Biochemist: The target is an acyl carrier protein from Streptomyces, paired with an 83-residue minibinder.

Target sequence: MSAATPGTTALVTALWADTFARPVSEVDPAEGFFEAGGTSYRALALMTRIEETFGVGIPLATILTEATVGFLAQEIDNRRSEALLAELDGLSDEEAARLLGAEDREGA

Starting binder: SREAARAERHLIRLLIRVLRRPTRRNLDAFERGAEETMRRFRFGPHVTRWVRHNFRIAREDPRKREAALIKVMLLLIALLRRQ

Computed backbone of the complex, before any changes:
Amino acid sequence: MSAATPGTTALVTALWADTFARPVSEVDPAEGFFEAGGTSYRALALMTRIEETFGVGIPLATILTEATVGFLAQEIDNRRSEALLAELDGLSDEEAARLLGAEDREGA
Amino acid sequence: SREAARAERHLIRLLIRVLRRPTRRNLDAFERGAEETMRRFRFGPHVTRWVRHNFRIAREDPRKREAALIKVMLLLIALLRRQ
């Protein structure tokens, strides 16, 4: 079972805290959405913020029934990784080489 | 993070070696570095399976070797930079 990255967990914690109007320090990563005071409006807001922040969609029904900070962070990372793997599988040899050259210039 | 940046630089050096001289020794060294990185930063099992699959391609098909190894490095760079 993979663990979410610390960065993903921190961002999801912040989004959760904002959604429930709580300090980040008071967020329990195992607390369920309804235990925290979730409503349909809050679920839609959280879903929208996740899509804006991470570029992945978590279905509204999933937020309403299964969401905790821990679950969401893991699911977001899984979806981001799956998208990345699919993208890499589709690259031609030449495209991959070009991208590696660009990554070298930008950050490493 | 500083640790992730060091891992990235180490992996790039290993990749350059195997791309310049695709010996079994150099390929093994890059694969060990990738495995250690995935373990250290706790990359998930679907990432691990994908990486191992591409190392298999690189060992079995010389025509696809370079692309497979480059794709592994692109993935590891992307994941390390999330750290």

What is the site like?

Structural biologist: It is a mostly helical stretch toward the target's C-terminus, where Leu84, Leu85, Leu88, Leu99 and Leu100 lie among acidic residues. All structures and binding changes here are computed predictions, not measurements. Each design modifies the best so far, the reference, and is compared with it.

Biochemist: Does L74V leave binding unchanged?

Structural biologist: No, predicted binding drops sharply. Binder Leu74, on helix 4, nestles against target Leu88, Ala96, Leu99 and Leu100. With valine, no reliable complex emerges; it is probably too short to fill that hydrophobic patch.

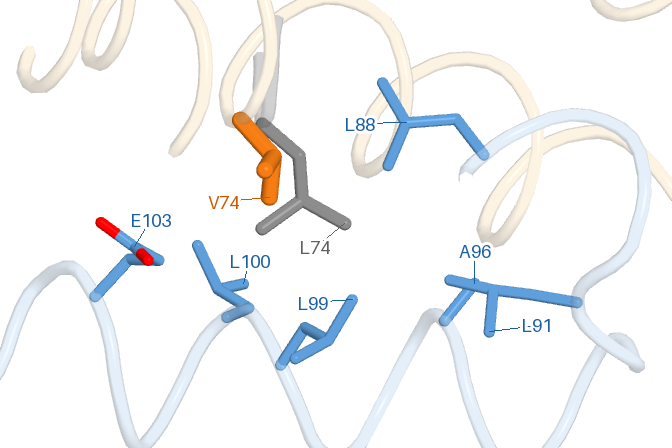
L74V, with the old side chain gray, the new one orange, and target residues including Leu88, Ala96, Leu99 and Leu100 blue. Only one of the repeated predictions is pictured each time, with dashes for its possible hydrogen bonds; the text follows the consensus of the predictions, so the two can differ.

Biochemist: In the model, does E8I tighten or loosen the complex?

Structural biologist: It loosens it. Binder Glu8, on helix 1, has no consistent target partner, yet isoleucine leaves the docking uncertain. The contacts don't explain this.

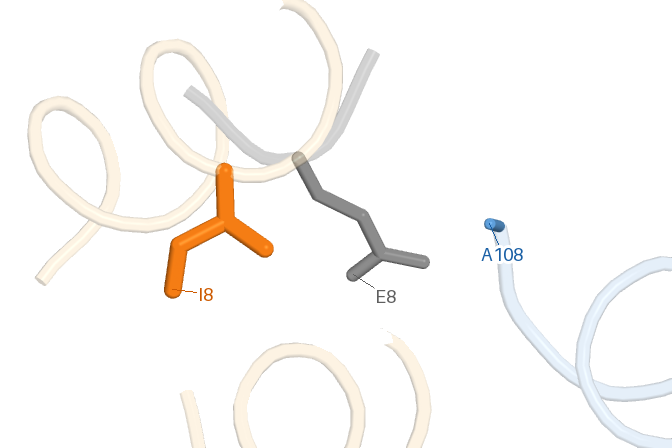
E8I overlaid on the reference pose, with target Ala108.

Biochemist: What consequence does L74D have for binding?

Structural biologist: Predicted binding becomes much weaker, with no dependable placement. Aspartate would bury a charge among the target leucines that binder Leu74 touches, which is likely costly.

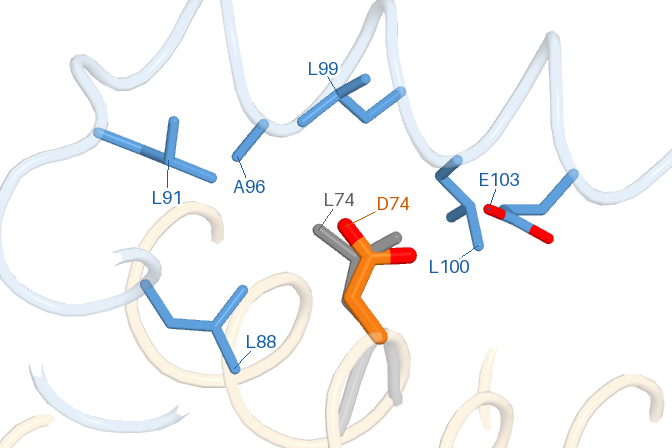
L74D overlaid on the reference pose, with target Leu88, Ala96, Leu99 and Leu100.

Biochemist: Is the I12M design a weaker or stronger partner?

Structural biologist: Stronger, the prediction suggests, and it becomes the reference. On binder helix 1, Ile12 only grazes target Asp104, whereas methionine rests against both Asp104 and Leu100. Binder Leu15 also gains contact with that leucine, although binder Arg81 loses its hydrogen bond to the target's Glu103 backbone. The longer, flexible side chain seems to reach the target more easily.

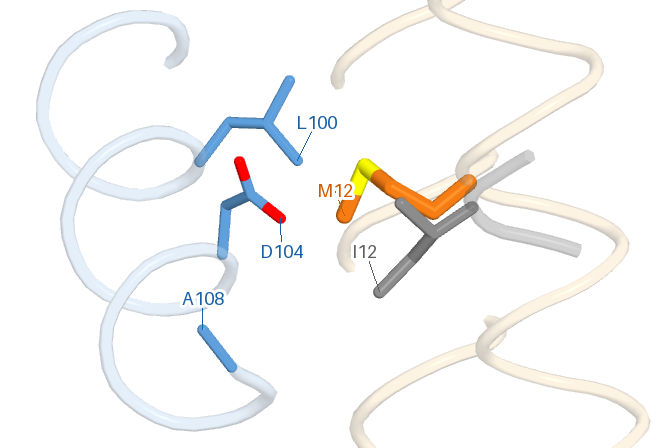
I12M, with target Leu100 and Asp104.

Biochemist: What is your best estimate: does L75K strengthen, weaken or preserve binding?

Structural biologist: Weakens it greatly, by this prediction. Binder Leu75, on helix 4, meets target Leu84, Leu85 and Leu88. The lysine design has no convincing arrangement, perhaps because those leucines cannot compensate a charge.

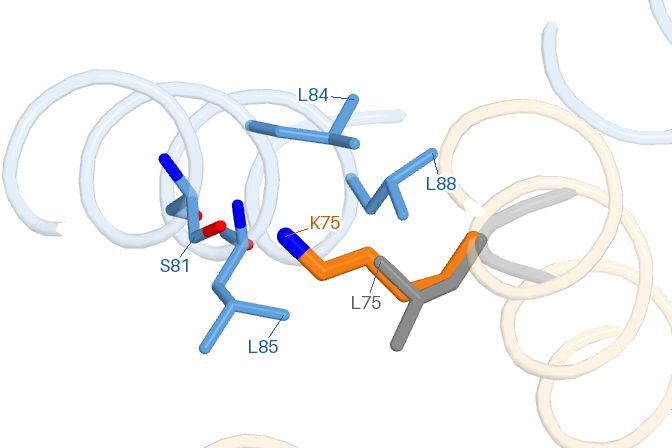
L75K overlaid on the reference pose, with target Leu84, Leu85 and Leu88.

Biochemist: What does R82N do to affinity?

Structural biologist: Nothing meaningful; predicted affinity holds steady. Binder Arg82, on helix 4, lies against the similarly charged target Arg80. Asparagine only brushes target Thr5, and binder Arg81 regains its backbone hydrogen bond. Relief from repulsion may offset lost packing. The reference stays.

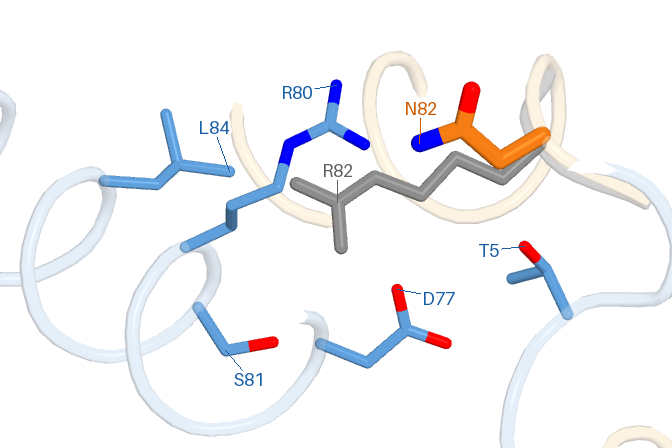
R82N, with target Thr5, Arg80 and Ser81.

Biochemist: Does R81Q leave binding unchanged?

Structural biologist: No, computed binding falls steeply. Binder Arg81, on helix 4, forms a salt bridge with target Glu103. Neutral glutamine leaves the complex ill-defined, suggesting that the charge pairing matters.

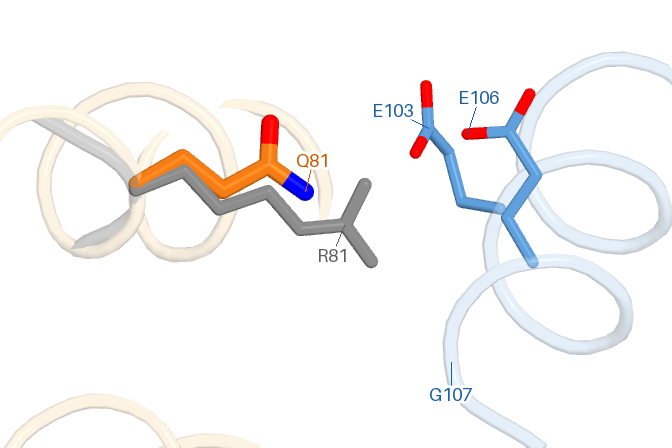
R81Q overlaid on the reference pose, with target Glu103 and Glu106.

Biochemist: Does L15E tighten or loosen the modelled complex?

Structural biologist: It loosens it severely. Binder Leu15, on helix 1, leans on target Leu100, and with glutamate the binder cannot be placed reliably. A carboxylate presumably suits neither that leucine nor the acidic surroundings.

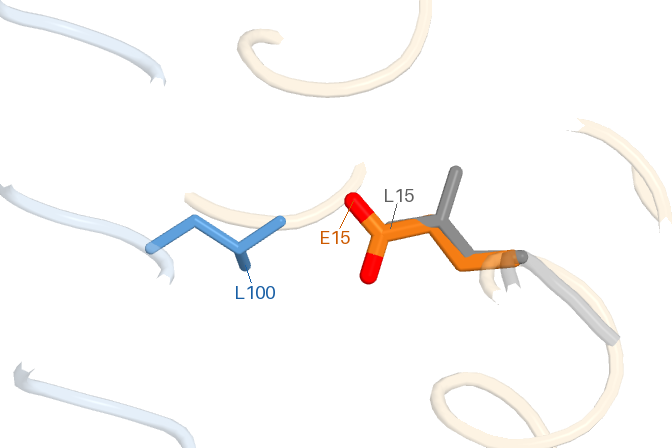
L15E overlaid on the reference pose, with target Leu100.

Biochemist: What consequence does W50M have?

Structural biologist: Binding is predicted to become far weaker. Binder Trp50, on helix 3, covers target Leu85, Leu88 and Asp89 and hydrogen-bonds to that aspartate. Methionine lacks both the broad ring and its NH donor, which may be why no trustworthy docking results.

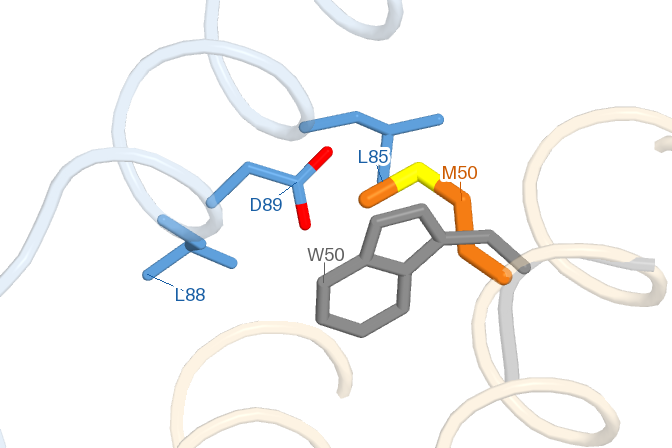
W50M overlaid on the reference pose, with target Leu85, Leu88 and Asp89.

Biochemist: Is the R82D design a weaker or stronger partner?

Structural biologist: Apparently neither, in the model. Aspartate could in principle attract target Arg80, but it gives up arginine's contact there and merely skims target Thr5. The reference keeps Arg82.

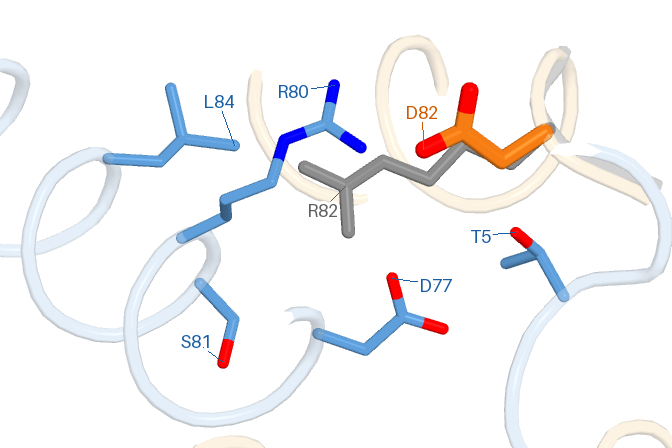
R82D, with target Thr5, Asp77 and Arg80.

Biochemist: Would you estimate that A67R strengthens, weakens or preserves binding?

Structural biologist: Weakens it, by this computed estimate. Binder Ala67, on helix 4, sits against target Asp93. Arginine keeps that contact and adds a salt bridge, binder Lys71 pairs with target Asp89, and binder Arg81 recovers its backbone bond. However, binder His46 and Ile70 lose contact with target Ser81 and Ala97, respectively, and Lys71 loses its hydrogen bond to the target's Leu88 backbone. The added bulk may disturb the fit more than the charge pairs repay.

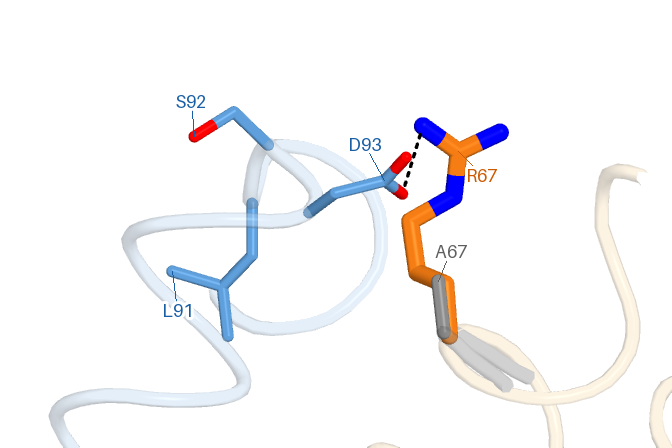
A67R, with target Leu91, Ser92 and Asp93.

Biochemist: What does I16K do to affinity?

Structural biologist: Raises it, in the prediction, so I16K joins I12M in the reference. Binder Ile16, on helix 1, has no persistent target contact, while lysine forms a salt bridge with target Asp104. Binder Arg81 also bonds to the target's Glu103 backbone again. A long, positive side chain seems well matched to this acidic edge.

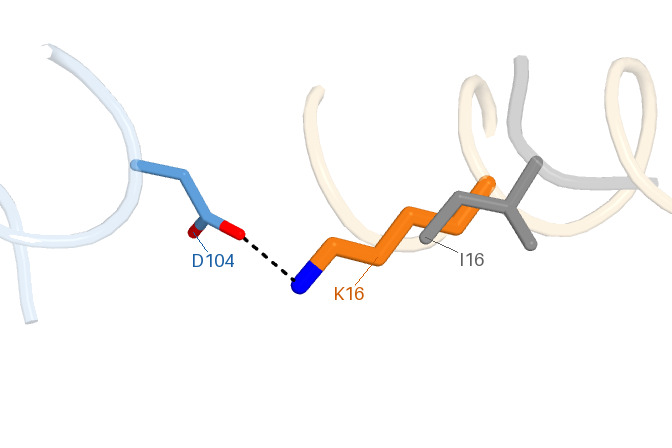
I16K, with target Asp104.

Biochemist: Does W50V leave binding unchanged?

Structural biologist: No, modelled binding goes far down, and the binder's position becomes doubtful. Small, nonpolar valine probably cannot span target Leu85 and Leu88 as tryptophan does, and its side chain cannot hydrogen-bond to target Asp89.

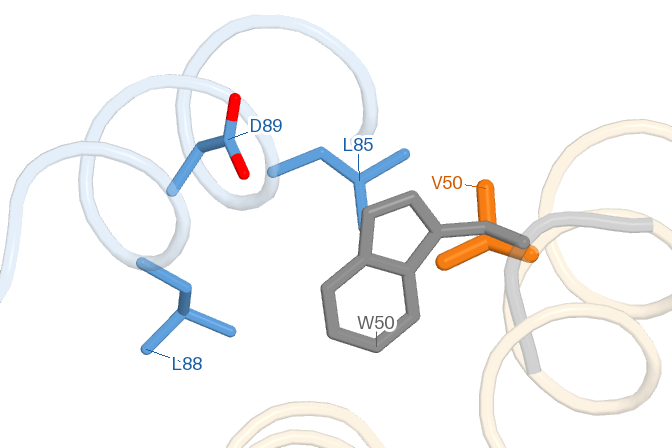
W50V, with target Leu85, Leu88 and Asp89.

Biochemist: Does A67G tighten or loosen the complex?

Structural biologist: Neither; modelled binding is about the same, and the reference retains alanine. Glycine reduces the packing against target Asp93 to a faint touch, so alanine's methyl group seems to contribute little.

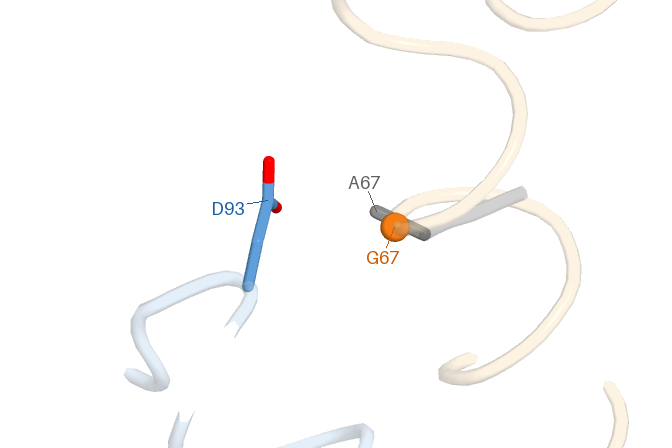
A67G, with target Asp93.

Biochemist: What consequence does R82A have for binding?

Structural biologist: Essentially none is predicted, so the reference stands. Alanine trades the contact with target Arg80 for a glancing one with target Thr5. Like asparagine and aspartate, it suggests that the binder's arginine is dispensable here.

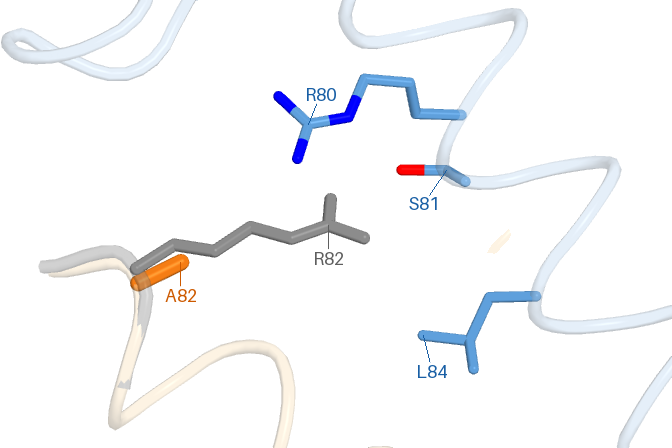
R82A, with target Arg80, Ser81 and Leu84.

Biochemist: Is the A67E design a weaker or stronger partner?

Structural biologist: Much weaker, it appears from the model, with no well-defined complex. Glutamate would put extra bulk and negative charge where alanine meets target Asp93, so crowding and repulsion are both plausible.

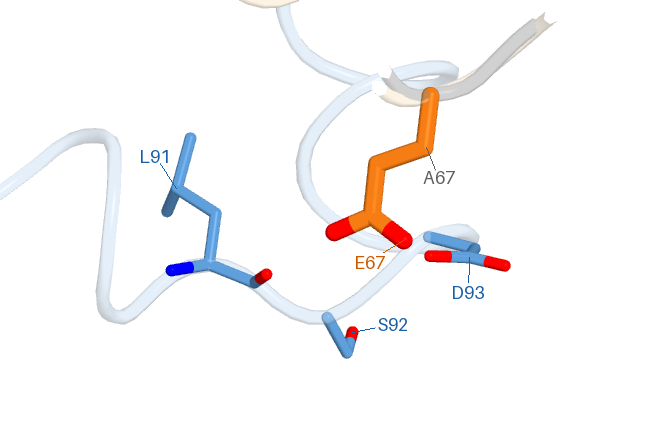
A67E overlaid on the reference pose, with target Leu91, Ser92 and Asp93.

Biochemist: By your best estimate, does L75A strengthen, weaken or preserve binding?

Structural biologist: Strengthens it, by this prediction, and the change is kept. Alanine has only slight contact with target Leu84, Leu85 and Leu88, where leucine packs. In exchange, binder Leu79 reaches target Leu84, and binder Lys71 gains a hydrogen bond to the target's Asp89 backbone. A smaller side chain may let the helices settle together, without the charge that lysine brings.

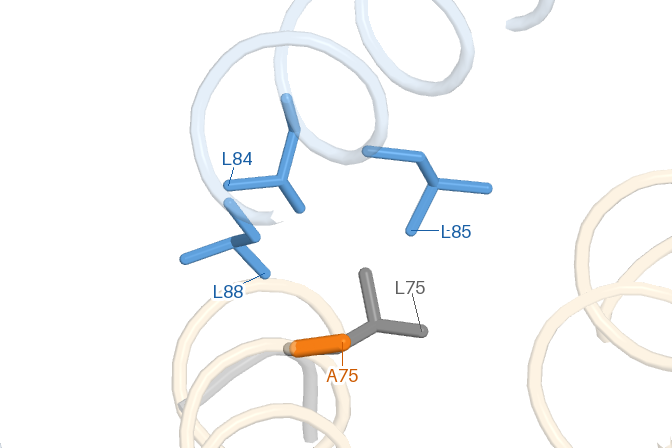
L75A, with target Leu84, Leu85 and Leu88.

Biochemist: Which design ranks highest overall?

Structural biologist: I12M+I16K+L75A, with a confidently modelled interface and far better predicted binding than the start.

Its sequence: SREAARAERHLMRLLKRVLRRPTRRNLDAFERGAEETMRRFRFGPHVTRWVRHNFRIAREDPRKREAALIKVMLALIALLRRQ

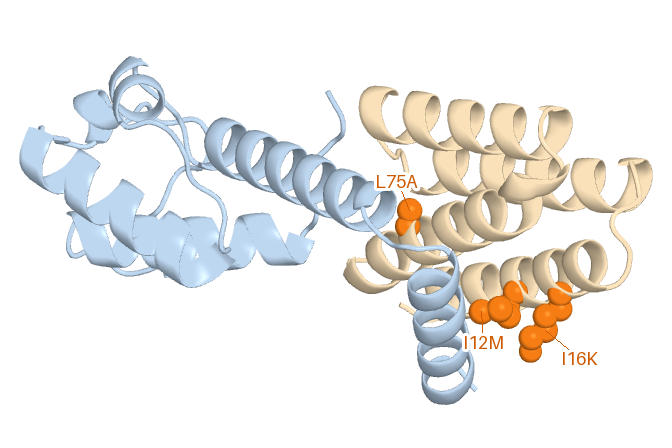
The whole complex, with the target pale blue, the binder pale orange and the I12M+I16K+L75A side chains as orange spheres.

Biochemist: What does this target want from a binder?

Structural biologist: The predictions favor a hydrophobic core bordered by positive charges. In the core, they favor binder Trp50 for its broad ring and hydrogen bond, Leu74 and Leu15 against the target's leucines, flexible Met12, and small Ala75. Binder Ile70, Lys71 and Met73 also make contacts, though no design tests them. At the border, binder Lys16 pairs with target Asp104, and binder Arg81 with target Glu103 and Glu106.

Binder position 67 fares best small, while 82 tolerates every replacement tried. The predictions argue against shrinking binder residues 50 or 74, putting charges at 15, 67, 74 or 75, neutralizing Arg81, or swapping Glu8 for isoleucine.